The target is a DUF3601 domain-containing protein.

Target sequence: MQQNNFNDIRIDTGKKIKKIFGNKIRGIEYYDVVEEAGHWSFKIGFFAYDYFYVVFTYELDIIGFSIEVGNGRLISVMNTHNCYSNTDMEAYIRRIVEELELRIPDKYLQTRGWL

Starting nanobody binder, numbered sequentially along the chain: QVQLVESGGGLVQAGGSLTLSCVASGRTDSINVMGWFRQAPGKEREFVAAIMLIIGSTNYADSVKGRFTISRDDAKNTVYLQMNSLKPEETAVYYCAAKKGFYLSTEPEKYDYWGQGTQVTVSS

All structures and binding changes here are computed by a model that evaluates predicted interfaces, and none is measured.

Q: The binder's Met52, in CDR2, rests against the target's Phe47 and Tyr53. If M52S went into the binder, would the predicted complex be more or less stable?

A: Much less stable in the prediction. The model no longer settles on a reliable placement for the binder. Serine is short and polar, so it probably cannot cover the two aromatic rings as the long, nonpolar methionine does. The starting design remains the parent sequence, on which the next mutant is built.

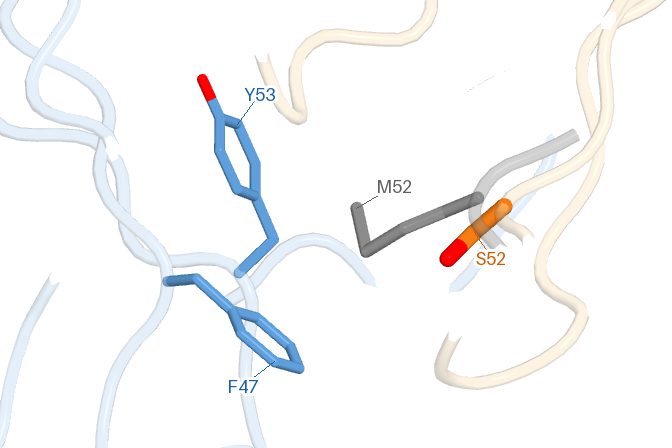
M52S beside the target's Phe47 and Tyr53, with the old side chain in gray, the new one in orange and target residues in blue. Throughout, dashed lines are the polar contacts of just the one model drawn; the text goes by what most predictions agree on, which may be fewer bonds.

Q: The binder's Phe102, in CDR3, lies against the target's Arg26, Gly27, Phe47 and Tyr53, and its backbone hydrogen-bonds to the target's Glu29. What consequence does F102L have for predicted binding?

A: Predicted binding becomes much weaker, with no dependable binding arrangement. Leucine is hydrophobic too, but lacks the broad, flat ring, which this version of the binder may need to seat its loop. The mutation is dropped.

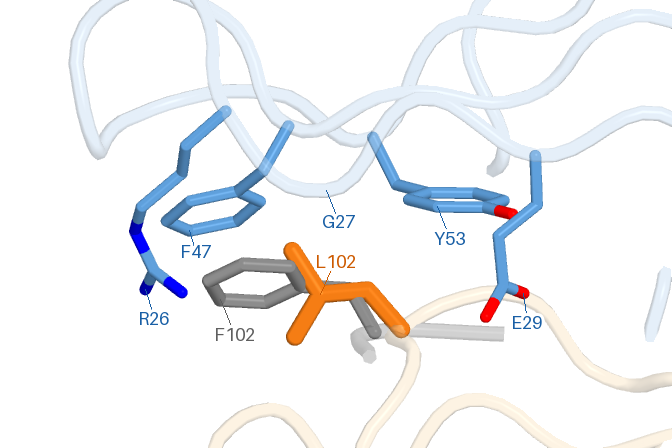
F102L with the target's Arg26, Gly27, Glu29, Phe47 and Tyr53.

Q: The binder's Asn32, in CDR1, only grazes the target's Arg26. Does N32I make the binder stickier in the model?

A: No, it is predicted to be far less sticky, and its position on the target becomes uncertain. So faint a contact does not explain the loss. Asparagine may help shape the binder's own loops in a way that a nonpolar side chain cannot. Asn32 stays.

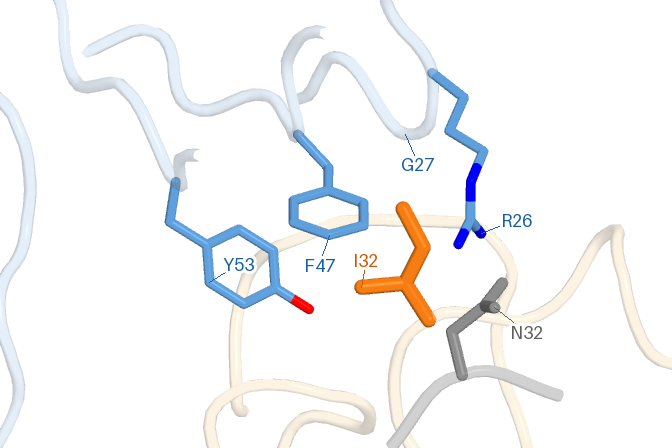
N32I with the target's Arg26, Gly27, Phe47 and Tyr53.

Q: The binder's Tyr103, in CDR3, leans on the target's Tyr31 and makes a backbone hydrogen bond to the target's Glu29. What is Y103H likely to do to binding?

A: It is predicted to enhance it. His103 keeps both interactions and also reaches the target's Tyr53. Elsewhere, the binder's framework residue Tyr60 gains a backbone hydrogen bond to the target's Asn71, while the binder's Glu107 comes close to the target's similarly charged Asp32. The smaller, polar ring may settle more easily among the target's tyrosines and Glu29. This mutant becomes the parent sequence.

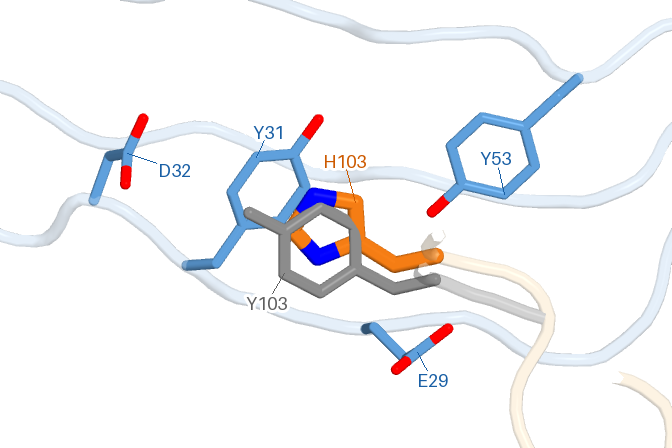
Y103H with the target's Glu29, Tyr31, Asp32 and Tyr53.

Q: The binder's Lys110, in CDR3, just brushes the target's Tyr30. How would K110Y change the binder's modelled engagement with the target?

A: It leaves predicted engagement about unchanged. Tyr110 makes equally little contact with Tyr30, and the binder's Glu107 is no longer close to the target's Asp32. This position is probably too peripheral for an aromatic ring to add much. The parent sequence keeps lysine.

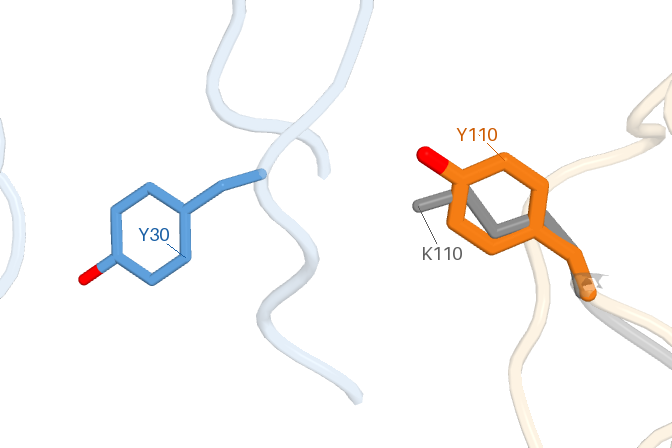
K110Y beside the target's Tyr30.

Q: With the binder's Met52 lying on the target's Phe47 and Tyr53, would M52F make the predicted complex more or less stable?

A: Less stable, the model predicts. Phe52 touches the same two residues, so the contacts alone do not explain the decline. Taken with the serine result, it suggests that the site favors a sizeable but flexible side chain that can mold itself to the rings. Methionine is retained.

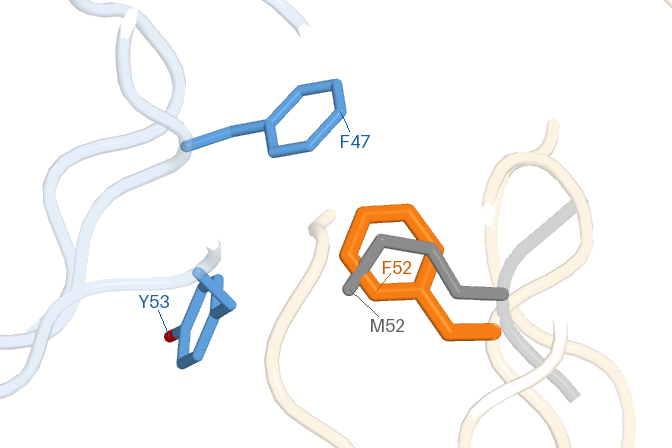
M52F beside the target's Phe47 and Tyr53.

Q: The binder's Glu107, in CDR3, sits near the target's Asp32, and both are negatively charged. What consequence does E107Q have for computed binding?

A: Essentially none is predicted. Gln107 has no lasting contact with the target, and the binder's Tyr60 loses its hydrogen bond to the target's Asn71. Either the repulsion is mild, as it often is between charges exposed to water, or the lost bond offsets the relief. The mutation is not carried forward.

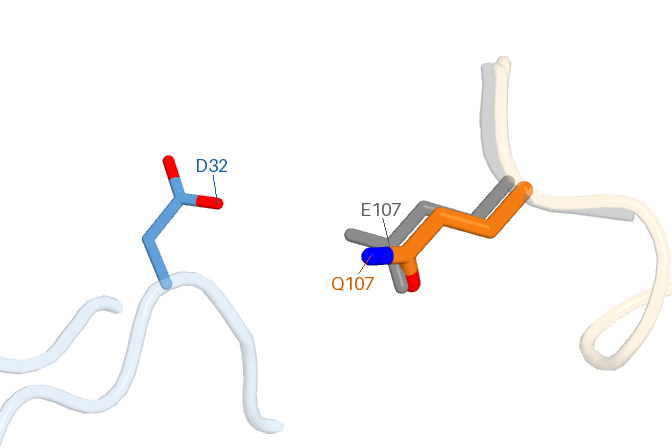
E107Q near the target's Asp32.

Q: The binder's Asn59, in CDR2, makes only glancing contact with the target's Asn71 and Gly72. Is N59R expected to make the binder stickier?

A: No, it is predicted to be about equally sticky. The longer Arg59 does lie against Asn71, but it gains no salt bridge. Extra contact with a polar loop may be worth little when it restrains such a flexible side chain. The parent sequence stands.

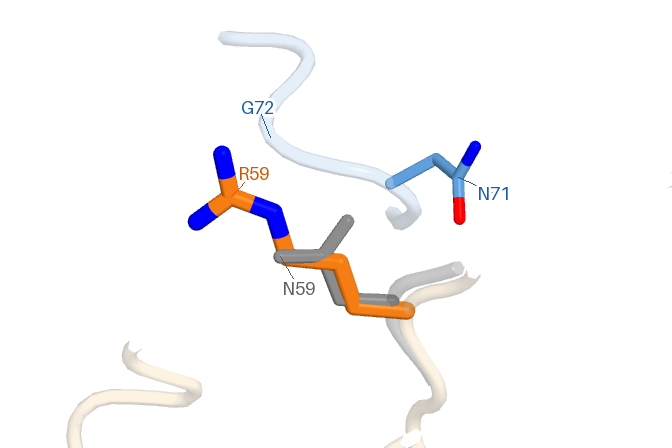
N59R beside the target's Asn71 and Gly72.

Q: In the current parent sequence, the binder's Asn32 has no consistent contact with the target. What is N32L likely to do to binding?

A: The model expects it to diminish binding greatly and finds no convincing way to place the binder. Both leucine and isoleucine now fare badly here, and target contacts explain neither result. An indirect role for the small, polar asparagine, perhaps in supporting neighboring loops, would fit both. It is kept.

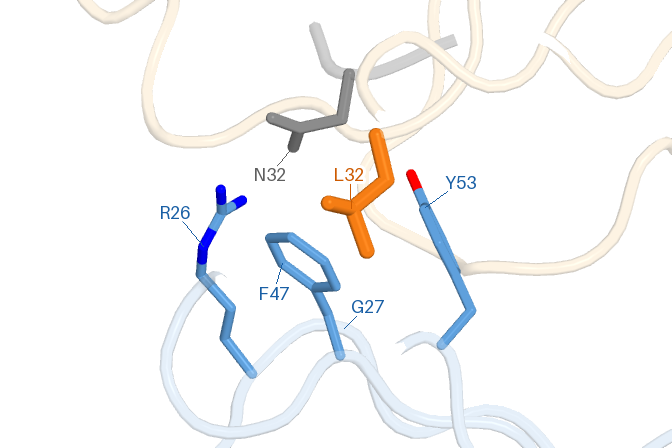
N32L with the target's Arg26, Gly27, Phe47 and Tyr53.

Q: The binder's Ile55, in CDR2, presses against the target's Phe47. How would I55Y change predicted engagement?

A: It sharply weakens engagement in the model. Tyr55 leaves Phe47 and only skims the target's Tyr51 and Glu68. The binder's Met52 also loses Phe47, and its Thr58 and Tyr60 lose their backbone hydrogen bonds to the target's Asn71. The large ring probably does not fit where isoleucine sits and disturbs the surrounding loop. The mutation is set aside.

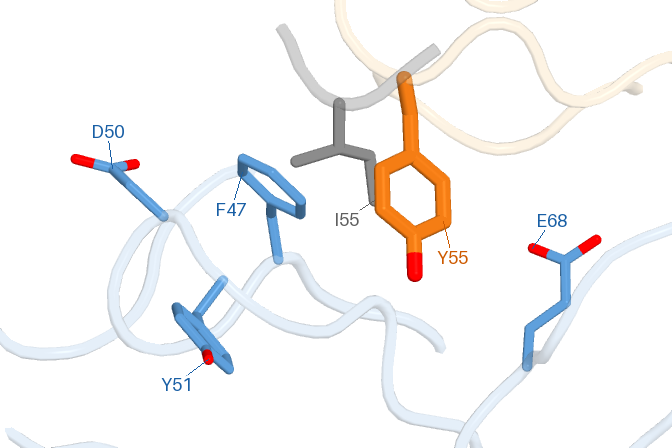
I55Y with the target's Phe47, Asp50, Tyr51 and Glu68.

Q: The binder's His103 contacts the target's Tyr31 and Tyr53, with a backbone hydrogen bond to the target's Glu29. If H103F went in, would the modelled complex be more or less stable?

A: Far less stable by prediction, with no well-defined binding mode. Tyrosine and histidine both carry side-chain groups that can form hydrogen bonds, whereas phenylalanine has none. A wholly nonpolar ring may be a poor neighbor for the acidic Glu29. His103 remains in the parent sequence.

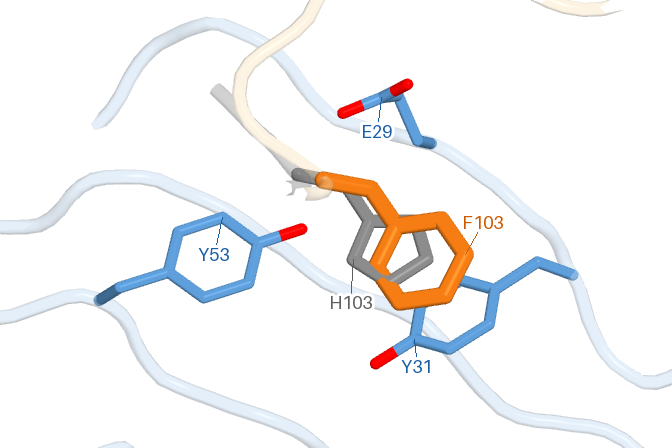
H103F with the target's Glu29, Tyr31 and Tyr53.

Q: The binder's Phe102 still spans the target's Arg26, Gly27, Phe47 and Tyr53 and bonds to the target's Glu29 through its backbone. What consequence does F102I have for predicted binding?

A: Predicted binding becomes weaker, and the binder shifts on the target. Ile102 keeps the Glu29 bond, adds a backbone-to-backbone hydrogen bond with Gly27, and touches the target's Gly27, Gly45 and Tyr53, but no longer Arg26 or Phe47. The binder's Met52 also loses Phe47, and its Thr58 and Tyr60 lose their bonds to the target's Asn71. Branching close to the backbone may force a fit that comes at the expense of these other contacts. Phe102 stays.

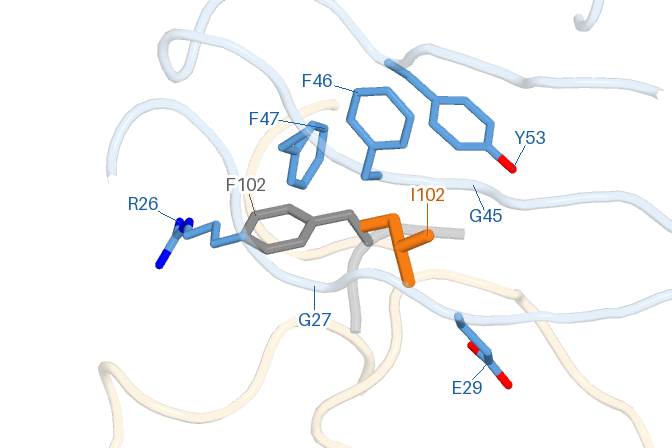
F102I with the target's Arg26, Gly27, Glu29, Gly45, Phe47 and Tyr53.

Q: The binder's Thr58, in CDR2, forms a backbone-to-backbone hydrogen bond with the target's Asn71. Does T58H make the binder stickier in the model?

A: No, predicted stickiness is about the same. His58 makes the same bond. Because only main-chain atoms take part, the side chain probably matters little as long as the backbone holds its shape. The parent sequence keeps threonine.

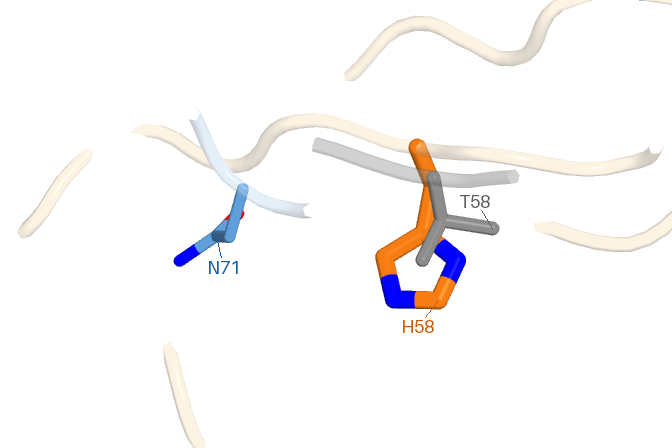
T58H beside the target's Asn71.

Q: Given that the binder's Ile55 sits on the target's Phe47, what is I55P likely to do to binding?

A: It is predicted to diminish it severely. Pro55 makes no persistent contact with the target. The binder's neighboring Ile54 also comes off Phe47, and its Tyr60 loses the bond to the target's Asn71. Proline restricts the backbone and lacks an amide hydrogen, so it may reshape CDR2 as well as remove a hydrophobic contact. It is not adopted.

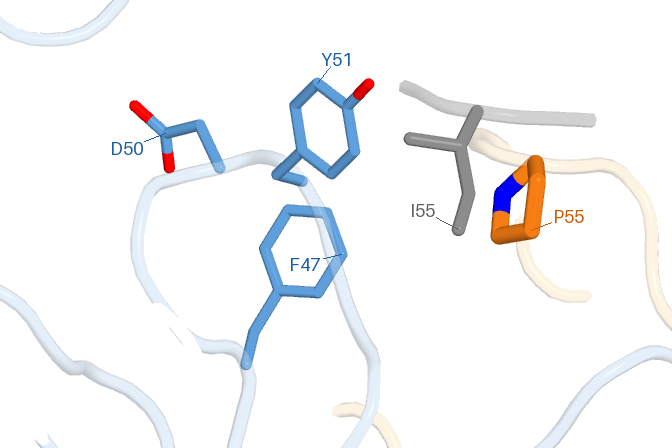
I55P with the target's Phe47, Asp50 and Tyr51.

Q: The binder's Phe102, now with His103 beside it, covers the target's Arg26, Gly27, Phe47 and Tyr53 and has its backbone bond to the target's Glu29. How would F102L change modelled engagement in this parent sequence?

A: It leaves predicted engagement roughly unchanged, unlike the same mutation beside Tyr103. Leu102 keeps the backbone bond and nestles against the target's Gly27, Ile28, Glu29, Phe46, Phe47 and Tyr53. The binder's Ile54 gains contact with the target's Arg26 and Asp50, and its Ile55 with the target's Tyr51. Meanwhile, the binder's Lys99 loses its salt bridge to Glu29, and its Glu107 moves away from the target's Asp32.

These gains and losses seem to balance. His103 may steady the interface enough to accommodate leucine, a reminder that a mutation's effect can depend on its neighbors. With no clear gain, Phe102 is retained.

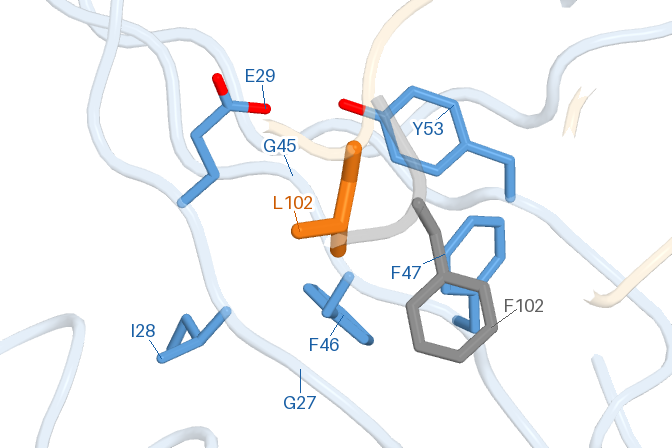
F102L with the target's Gly27, Ile28, Glu29, Phe46, Phe47 and Tyr53.

Q: With the binder's Phe102 set against the target's Arg26, Gly27, Phe47 and Tyr53, would F102H make the predicted complex more or less stable?

A: Much less stable in the model, which cannot place the binder with any confidence. Histidine offers a ring, but a polar one. Since leucine is tolerated in this same parent sequence, hydrophobicity probably matters more here than aromaticity. The mutation is discarded.

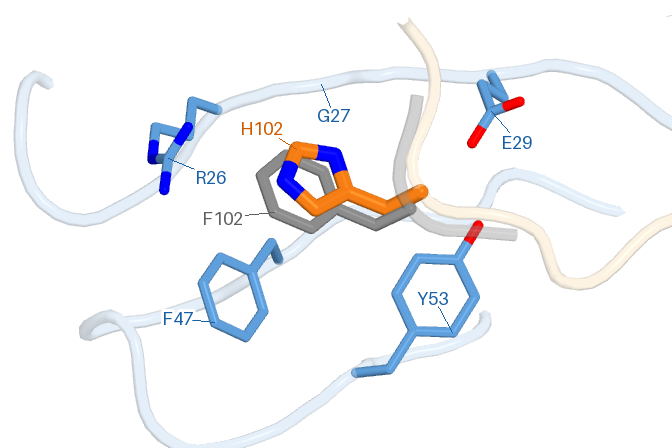
F102H with the target's Arg26, Gly27, Glu29, Phe47 and Tyr53.

Q: The target contact of the binder's Ile55 is the ring of Phe47. What consequence does I55S have for computed binding?

A: Binding is predicted to become weaker, though less so than with tyrosine or proline. Ser55 has no regular contact with the target, but the other interactions survive. Serine seems to give up the hydrophobic contact without upsetting the loop. Isoleucine stays.

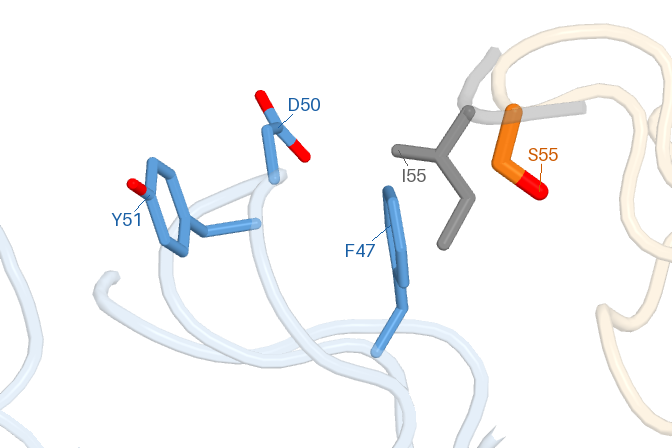
I55S with the target's Phe47, Asp50 and Tyr51.

Q: The binder's His103 lies against the target's Tyr31 and Tyr53 and makes a backbone hydrogen bond to the target's Glu29. Is H103R expected to make the binder stickier?

A: Yes, it is predicted to be stickier. Arg103 keeps contact with both tyrosines, lies along Glu29 and forms a salt bridge with it. The backbone bonds to Glu29 from binder positions 102 and 103 are lost, but the charge pairing probably more than compensates. Arginine's flat, positive tip also suits aromatic neighbors. The mutation is kept.

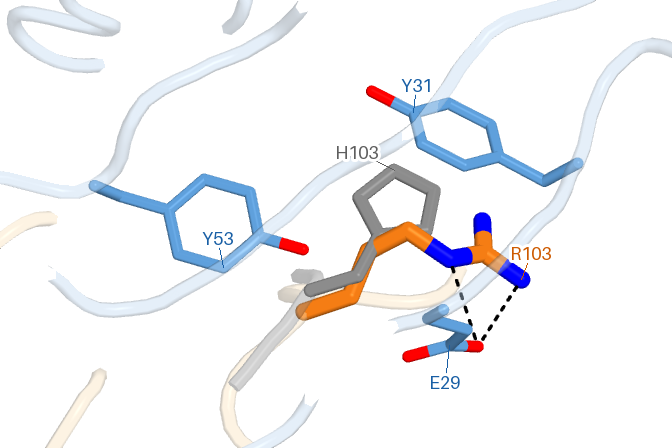
H103R with the target's Glu29, Tyr31 and Tyr53.

This mutant is the best design overall: QVQLVESGGGLVQAGGSLTLSCVASGRTDSINVMGWFRQAPGKEREFVAAIMLIIGSTNYADSVKGRFTISRDDAKNTVYLQMNSLKPEETAVYYCAAKKGFRLSTEPEKYDYWGQGTQVTVSS

It differs from the start only by Y103R, reached by way of histidine. It is predicted to bind far better than the starting design, although confidence in its modelled interface is only moderate.

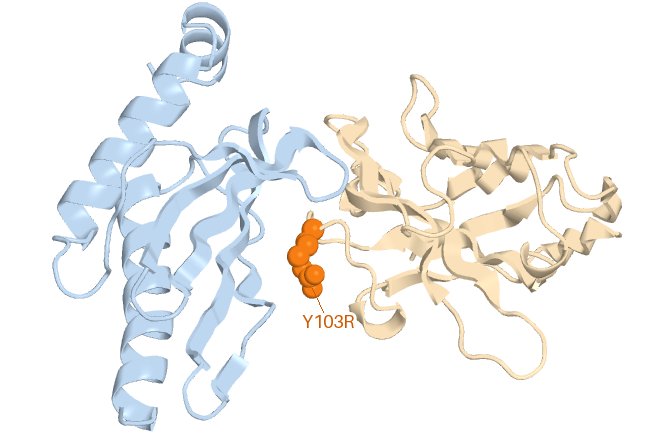
The whole final complex, with the target in pale blue, the binder in pale orange and the side chain that differs from the start as orange spheres.

For this target, the predictions favor hydrophobic cover over its Phe47 and Tyr53. In the binder, that means flexible methionine at 52, isoleucine at 55 with Ile54 alongside, and phenylalanine at 102, where leucine is comparable beside His103 but not beside Tyr103. They also favor positive charge at the target's Glu29, supplied by the binder's Lys99 and Arg103, with the arginine also lying against the target's Tyr31 and Tyr53.

The target's Asn71 is held by backbone hydrogen bonds involving the binder's Thr58 and Tyr60, and is touched by the binder's Lys65. The side-chain changes tried at binder positions 58, 59, 107 and 110 make little predicted difference.

In the binder, the predictions argue against serine or phenylalanine at 52, tyrosine, proline or serine at 55, histidine or isoleucine at 102, and phenylalanine at 103. They also favor keeping Asn32 over a branched hydrophobic residue, even though it makes almost no contact with the target.